# Designing an antibody Fv against a Chitinophagaceae helix-turn-helix protein

The target is a helix-turn-helix protein from Chitinophagaceae, possibly a single domain of it: MNNPFEAILSEIGEVKAILKETPTLPTAAQVEIIDRAELCKRLAITEPTAIRWEKKGAIPCFRIGSNVRYNWHSVVSSLENRRVA

The starting Fv, numbered sequentially along each chain: VH: DVQLQESGPSLVKPSQTLSLTCSVTGDSGTRLFWSWIRKFPGNRLEYMGYVDIDGPTNYNPSLKSRISITRDTSKNQYYLDLNSVTTEDTATYYCANFFGSYWGQGTLVTVSA VL: DIVLTQSPATLSVTPGNSVSLSCRASQSIGEQLHWYQQKSHESPRLLIKFANTLQSGIPSRFSGSGSGTDFTLSINSVETEDFGMYFCQQSYTRNRTFGGGTKLEIK

Co-folded model of the target and the binder:
Amino acid sequence: MNNPFEAILSEIGEVKAILKETPTLPTAAQVEIIDRAELCKRLAITEPTAIRWEKKGAIPCFRIGSNVRYNWHSVVSSLENRRVA
Amino acid sequence: DVQLQESGPSLVKPSQTLSLTCSVTGDSGTRLFWSWIRKFPGNRLEYMGYVDIDGPTNYNPSLKSRISITRDTSKNQYYLDLNSVTTEDTATYYCANFFGSYWGQGTLVTVSA
Amino acid sequence: DIVLTQSPATLSVTPGNSVSLSCRASQSIGEQLHWYQQKSHESPRLLIKFANTLQSGIPSRFSGSGSGTDFTLSINSVETEDFGMYFCQQSYTRNRTFGGGTKLEIK
């Protein structure tokens, strides 16, 4: 049985765990969730490029229903050629 | 950790193709794309373009008729080809990652007869 | 193309004093402006990303500010190791461009 509320809570729990495991994680003021349009603007890339990077696991993303979201700082960390878990 | 090294000829004749290789070592994670930047005499930097993991390249419009950036994923190498060079292409050539947090040492390429 | 104008072209300073370097963009670029240092015979080094975010491993005496068209790199209490070239670079467009640089030299 697919429960979207449980899926959202699971994703939030995973984000919280990641934040607690990193000893240098910023305060809550540095947790920034953005959509794909804003991601493409900040990185100066096209939407097809962003989708391709998601499919290859090059940038982390998560979903709220059908909407894709990104933790900006996790994206920046991944693009610096460092693997996050 | 991550190390980049440019290699190729240091002297190229006018009208020939300048060909360089960027070799990436020490990276055990997912690789994105790598870019080429050059520094002219007089300390002017120019972004040349990049190659994506599996996707199309993006080139500086001033170079788009002469430049090709490619990759060989099996060798973790990235290549720059610049056609029809002139003495104005004399520069130090660098490869770098997407955000410029890693750079190679740079290689000076002189274009002269 | 977005033109980045850096000033001054050369800045002479006695170690221990503080300095500010300017970068002005020809159009608004939000905060998509980055700062690099390049010492003699070295590759560029990223100092500040996205206008004001200090890169990991960079001393806290470096800081960045600004948005839109006017950006500043500040160095508190310049040390002898800080002398060299400083470049700004925008990533607002896919055709990324650099400023002409500021040379920081000993007075």

Every structure and outcome here is predicted by computer, and none has been measured.

## The edges of the interface

VL R94, in CDR-L3, rests against target A44, so what does VL R94E do? The variant scores far below the starting design, which remains the running best. No reliable pose emerges. Reversing the charge may be the trouble, although the arginine had no salt bridge to lose.

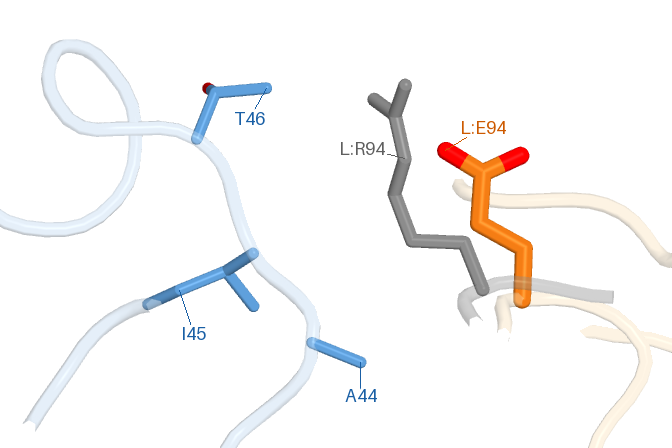
VL R94E beside target A44, I45 and T46, with the old side chain in gray, the new one in orange and the target in blue. Here and below, any dashes link polar atoms that lie close in one sampled model; the text goes by what most predictions agree on, which may be fewer bonds.

Does VH G29S matter, at a CDR-H1 glycine with no stable hold on the target? It scores about level with the running best and is not kept. The serine also makes no lasting contact, which probably explains the tie.

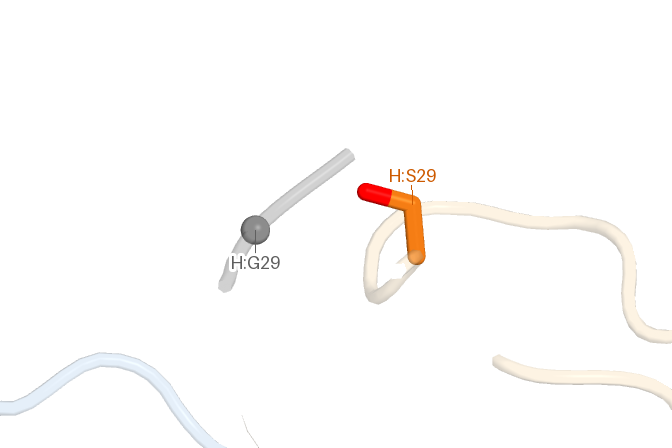
VH G29S, with the old binder laid onto the new pose and no target residue near enough to draw.

Next door, VH T30 only grazes target A58 and N81, so how does VH T30L fare? Again the result is roughly even, and the change is dropped. The leucine settles against A58, but VH F98 loses its packing on target L79, and the two effects may cancel.

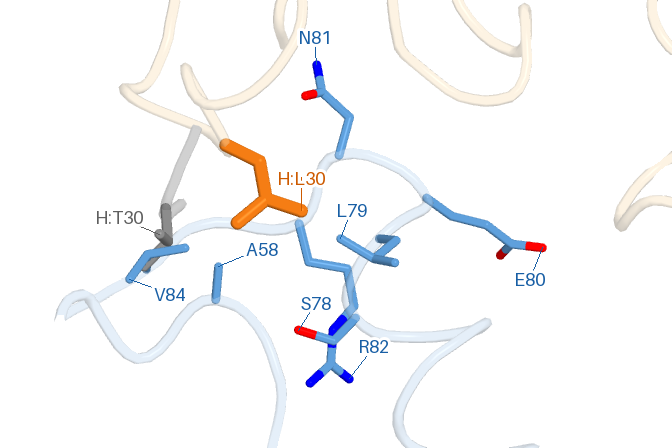
VH T30L with target A58, the stretch from S78 to R82, and V84.

VH L32 leans on target A58, and VH S101 in CDR-H3 brushes target E80. What comes of VH L32A with VH S101Y? The pair scores alongside the running best and is set aside. The alanine gives up A58 and merely skims target N81, while the tyrosine lies against E80 and VH D54 gains a salt bridge to target R52. Gains and losses plausibly balance.

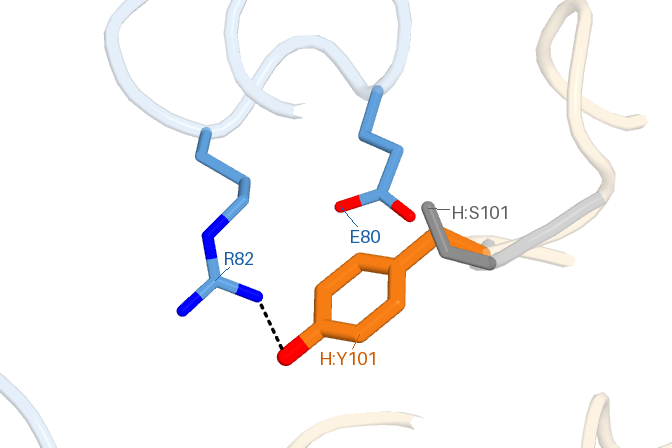
VH S101Y near target E80 and R82, with the old binder laid onto the new pose.

## Combinations across VH and VL

What if VH L32Y, at that same A58 contact, comes with VL Y92K and VL R96S, where the old residues lightly touch target A44 and L43 respectively? This variant scores far below the running best. Its placement on the target is uncertain, and any of the three changes could be responsible.

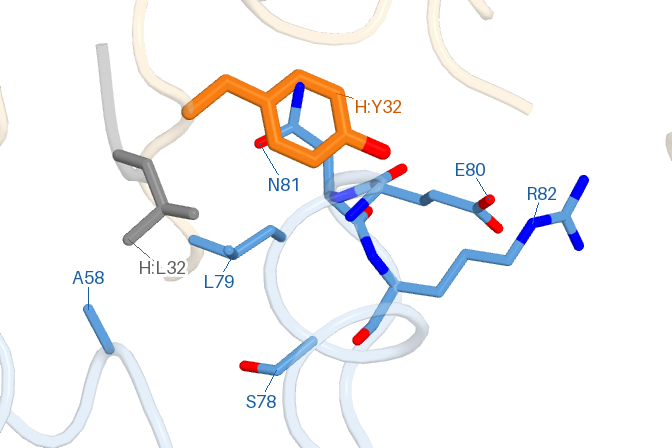
VH L32Y near target A58 and S78 to R82, with the variant laid onto the earlier design's pose.

VH D54, in CDR-H2, packs against target K56 and forms a salt bridge with it. How does VH D54V do together with VL Y92S, which replaces the tyrosine grazing target A44? The score falls below the running best, and no dependable pose is found. Valine cannot pair with lysine's charge, a likely cost, though the loss of the tyrosine may contribute.

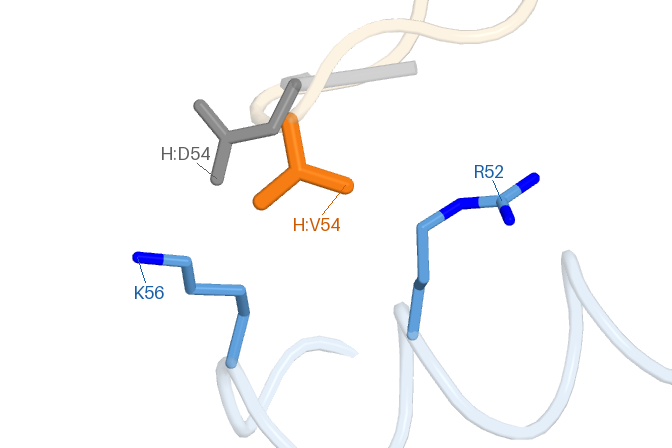
VH D54V beside target R52 and K56.

VH N97 skims target L79, E80 and N81, while VL S91 skims target R42 and A44. What happens with the larger side chains of VH N97W and VL S91L? Together they score far below the running best. The model cannot place the binder with confidence; perhaps one or both are too bulky for their sites.

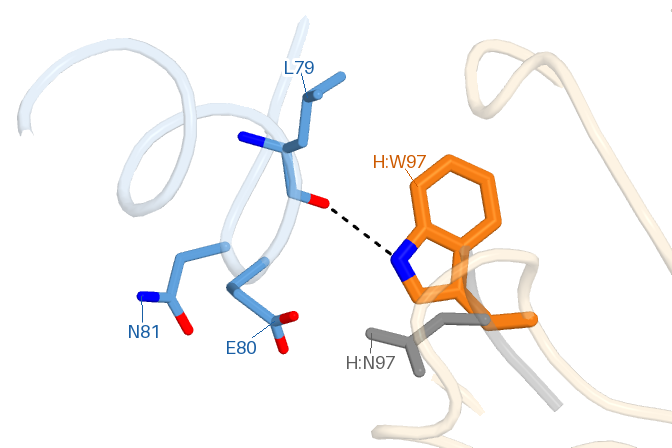
VH N97W beside target L79, E80 and N81.

The next trial combines VH D54Q, at the salt bridge to target K56, VH G55E, at a glycine just reaching target R52, and VL R94N, at the contact with target A44. Where does that leave the design? Far below the running best, with no trustworthy pose. The new glutamate evidently does not rescue this combination, but the damage cannot be assigned, since positions 54 and 94 have both featured in earlier setbacks.

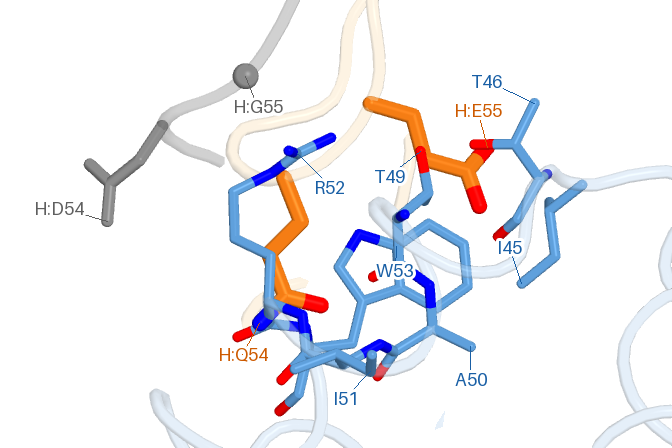
VH D54Q and G55E near target I45, T46 and T49 to W53, with the variant laid onto the earlier design's pose.

## The hydrophobic center

VH F99, in CDR-H3, covers target L43, V76, L79 and E80, and VH L32 still lies on target A58. What follows from VH L32F with VH F99L? The pair scores above the running best and takes its place. F32 keeps the A58 contact, and L99 holds V76, L79 and E80 while releasing L43. VH D54 stops packing on target K56, and VL Q32 loses a hydrogen bond to the backbone of target K41. These losses do not explain the gain, and neither change can claim it alone.

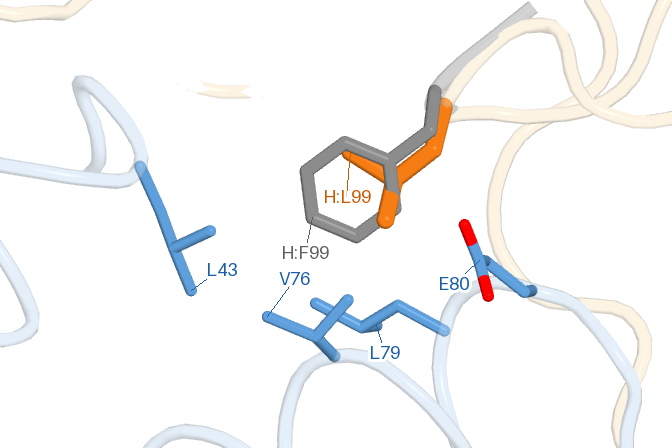
VH F99L among target L43, V76, L79 and E80.

VH F33, in CDR-H1, packs against target W53, so what does the smaller side chain of VH F33V do? It scores above the running best and is carried forward. Valine still meets W53, and VL Q32 gains a hydrogen bond to the backbone of target R42. A compact hydrophobic group may let the Fv sit more comfortably around the tryptophan.

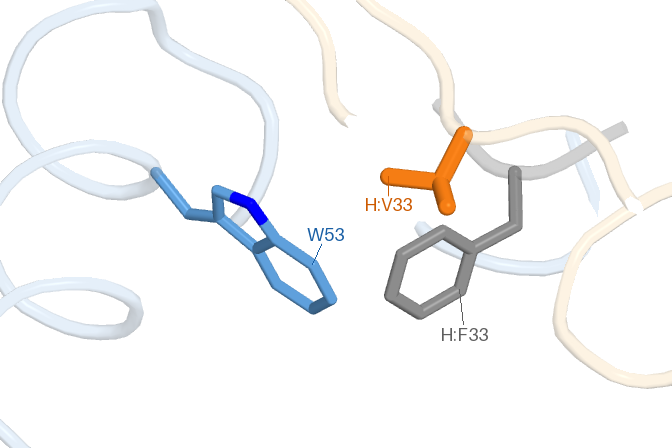
VH F33V against target W53.

## CDR-H2 and its surroundings

VH Y50 brushes target I45, and VH P56 brushes target R52. How do VH Y50F and VH P56R fare? They score below the running best and are discarded. F50 has no persistent contact, while R56 presses against R52, positive charge beside positive charge. The salt bridge to R52 passes from VH D52 to VH D54, and VL Q32 loses its hydrogen bond to target R42. Repulsion is a reasonable suspect, though the missing tyrosine hydroxyl could also matter.

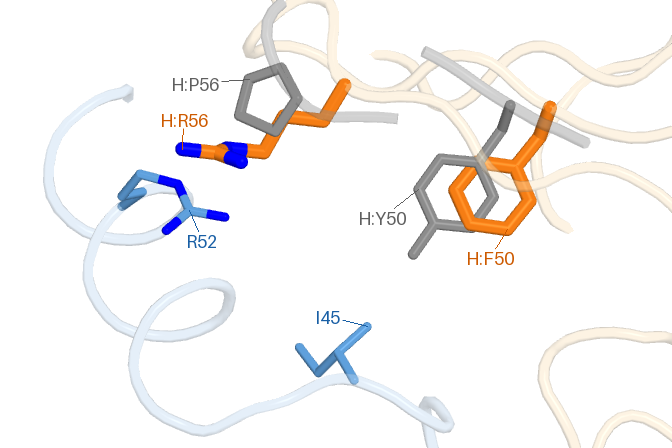
VH P56R and Y50F with target I45 and R52.

VH R31 has no stable contact, VH P56 grazes target R52, and VH S101 now rests on target E80. What do VH R31K, P56I and S101N achieve together? This trio scores above the running best and replaces it. K31 lightly touches target K56 and A58, and I56 packs on R52 without adding charge. N101 stays against E80 and hydrogen-bonds to its backbone, as VH N97 now does too, and VH D54 adds a salt bridge to R52. The richer polar network probably helps, but the credit belongs to the set.

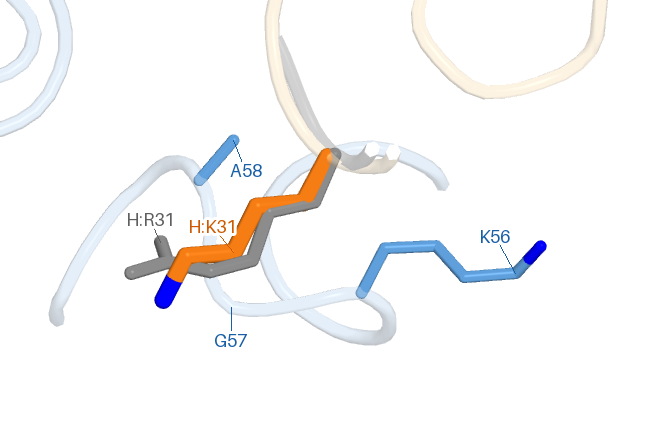
VH R31K near target K56, G57 and A58.

With VH D54 now packing on target R52 and bridging to both R52 and K56, what does VH D54P do? It scores far below the running best and yields no convincing pose. Proline removes the charge and may distort the loop. Valine and glutamine, tried alongside other changes, also lacked the charge and also lost ground, which suggests that the carboxylate matters.

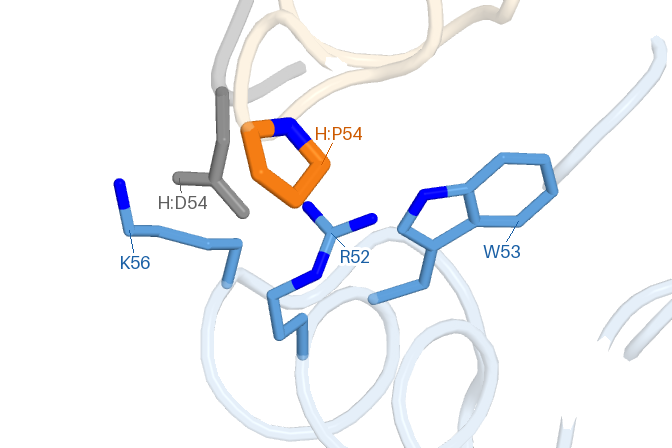
VH D54P near target R52, W53 and K56, with the variant laid onto the earlier design's pose.

## The CDR3 margins

VL R96 has no steady contact in the running best, so does VL R96K make a difference? The two designs score about the same, and arginine stays. Lysine likewise stays clear of the target, though VL R94 regains its packing on target A44. Keeping the charge away from the contact surface probably disturbs little.

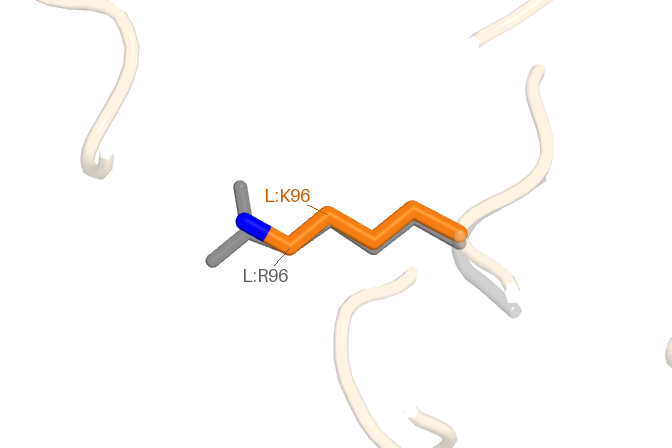
VL R96K, with no target residue near enough to draw.

VH Y102 lies against target N81, so what is the effect of VH Y102F? It scores on a par with the running best and is not adopted. Phenylalanine keeps the contact, suggesting that the hydroxyl adds little.

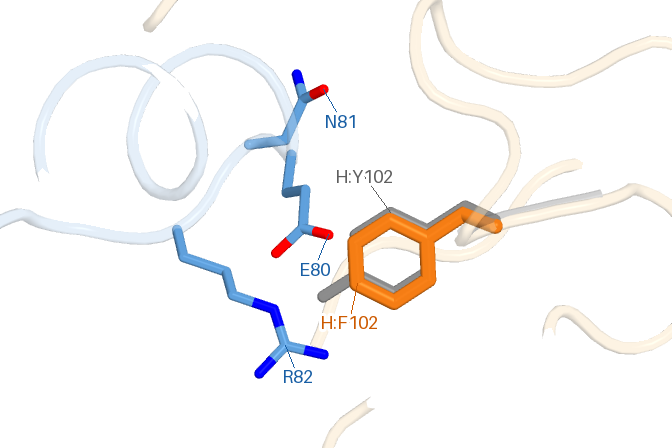
VH Y102F beside target E80, N81 and R82.

## The complex as a whole

The overall best carries VH R31K, L32F, F33V, P56I, F99L and S101N, with VL unchanged. It scores far above the starting design, and its interface is predicted with confidence.

Its sequence is: VH: DVQLQESGPSLVKPSQTLSLTCSVTGDSGTKFVWSWIRKFPGNRLEYMGYVDIDGITNYNPSLKSRISITRDTSKNQYYLDLNSVTTEDTATYYCANFLGNYWGQGTLVTVSA VL: DIVLTQSPATLSVTPGNSVSLSCRASQSIGEQLHWYQQKSHESPRLLIKFANTLQSGIPSRFSGSGSGTDFTLSINSVETEDFGMYFCQQSYTRNRTFGGGTKLEIK

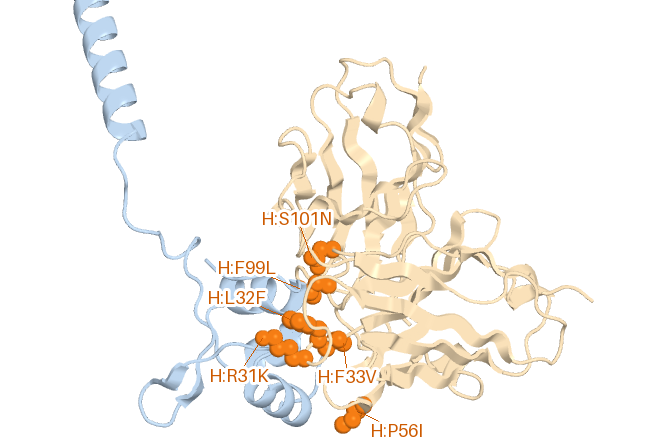
The final complex, with the target in pale blue, the binder in pale orange and side chains that differ from the start as orange spheres.

The predictions favor acidic residues facing the target's basic helix: VH D52 pairs with R52 and hydrogen-bonds to W53, while VH D54 pairs with R52 and K56. Uncharged VH I56 fits beside them. Hydrophobic side chains cover target W53, V76 and L79, with valine preferred to phenylalanine at VH 33, phenylalanine at VH 98 and leucine at VH 99.

Around target E80 and N81, the favored design uses asparagines at VH 97 and 101 for hydrogen bonds, with aromatic rings at VH 32, 34 and 102 against N81. On the VL side, K49 pairs with target E80, F50 lies on W72 and Q32 holds the backbone of R42.

The predictions argue most directly against proline at VH 54 and glutamate at VL 94. More tentatively, since these changes came in combinations, they discourage other uncharged residues at VH 54, a positive charge at VH 56 and added bulk at VH 97 or VL 91.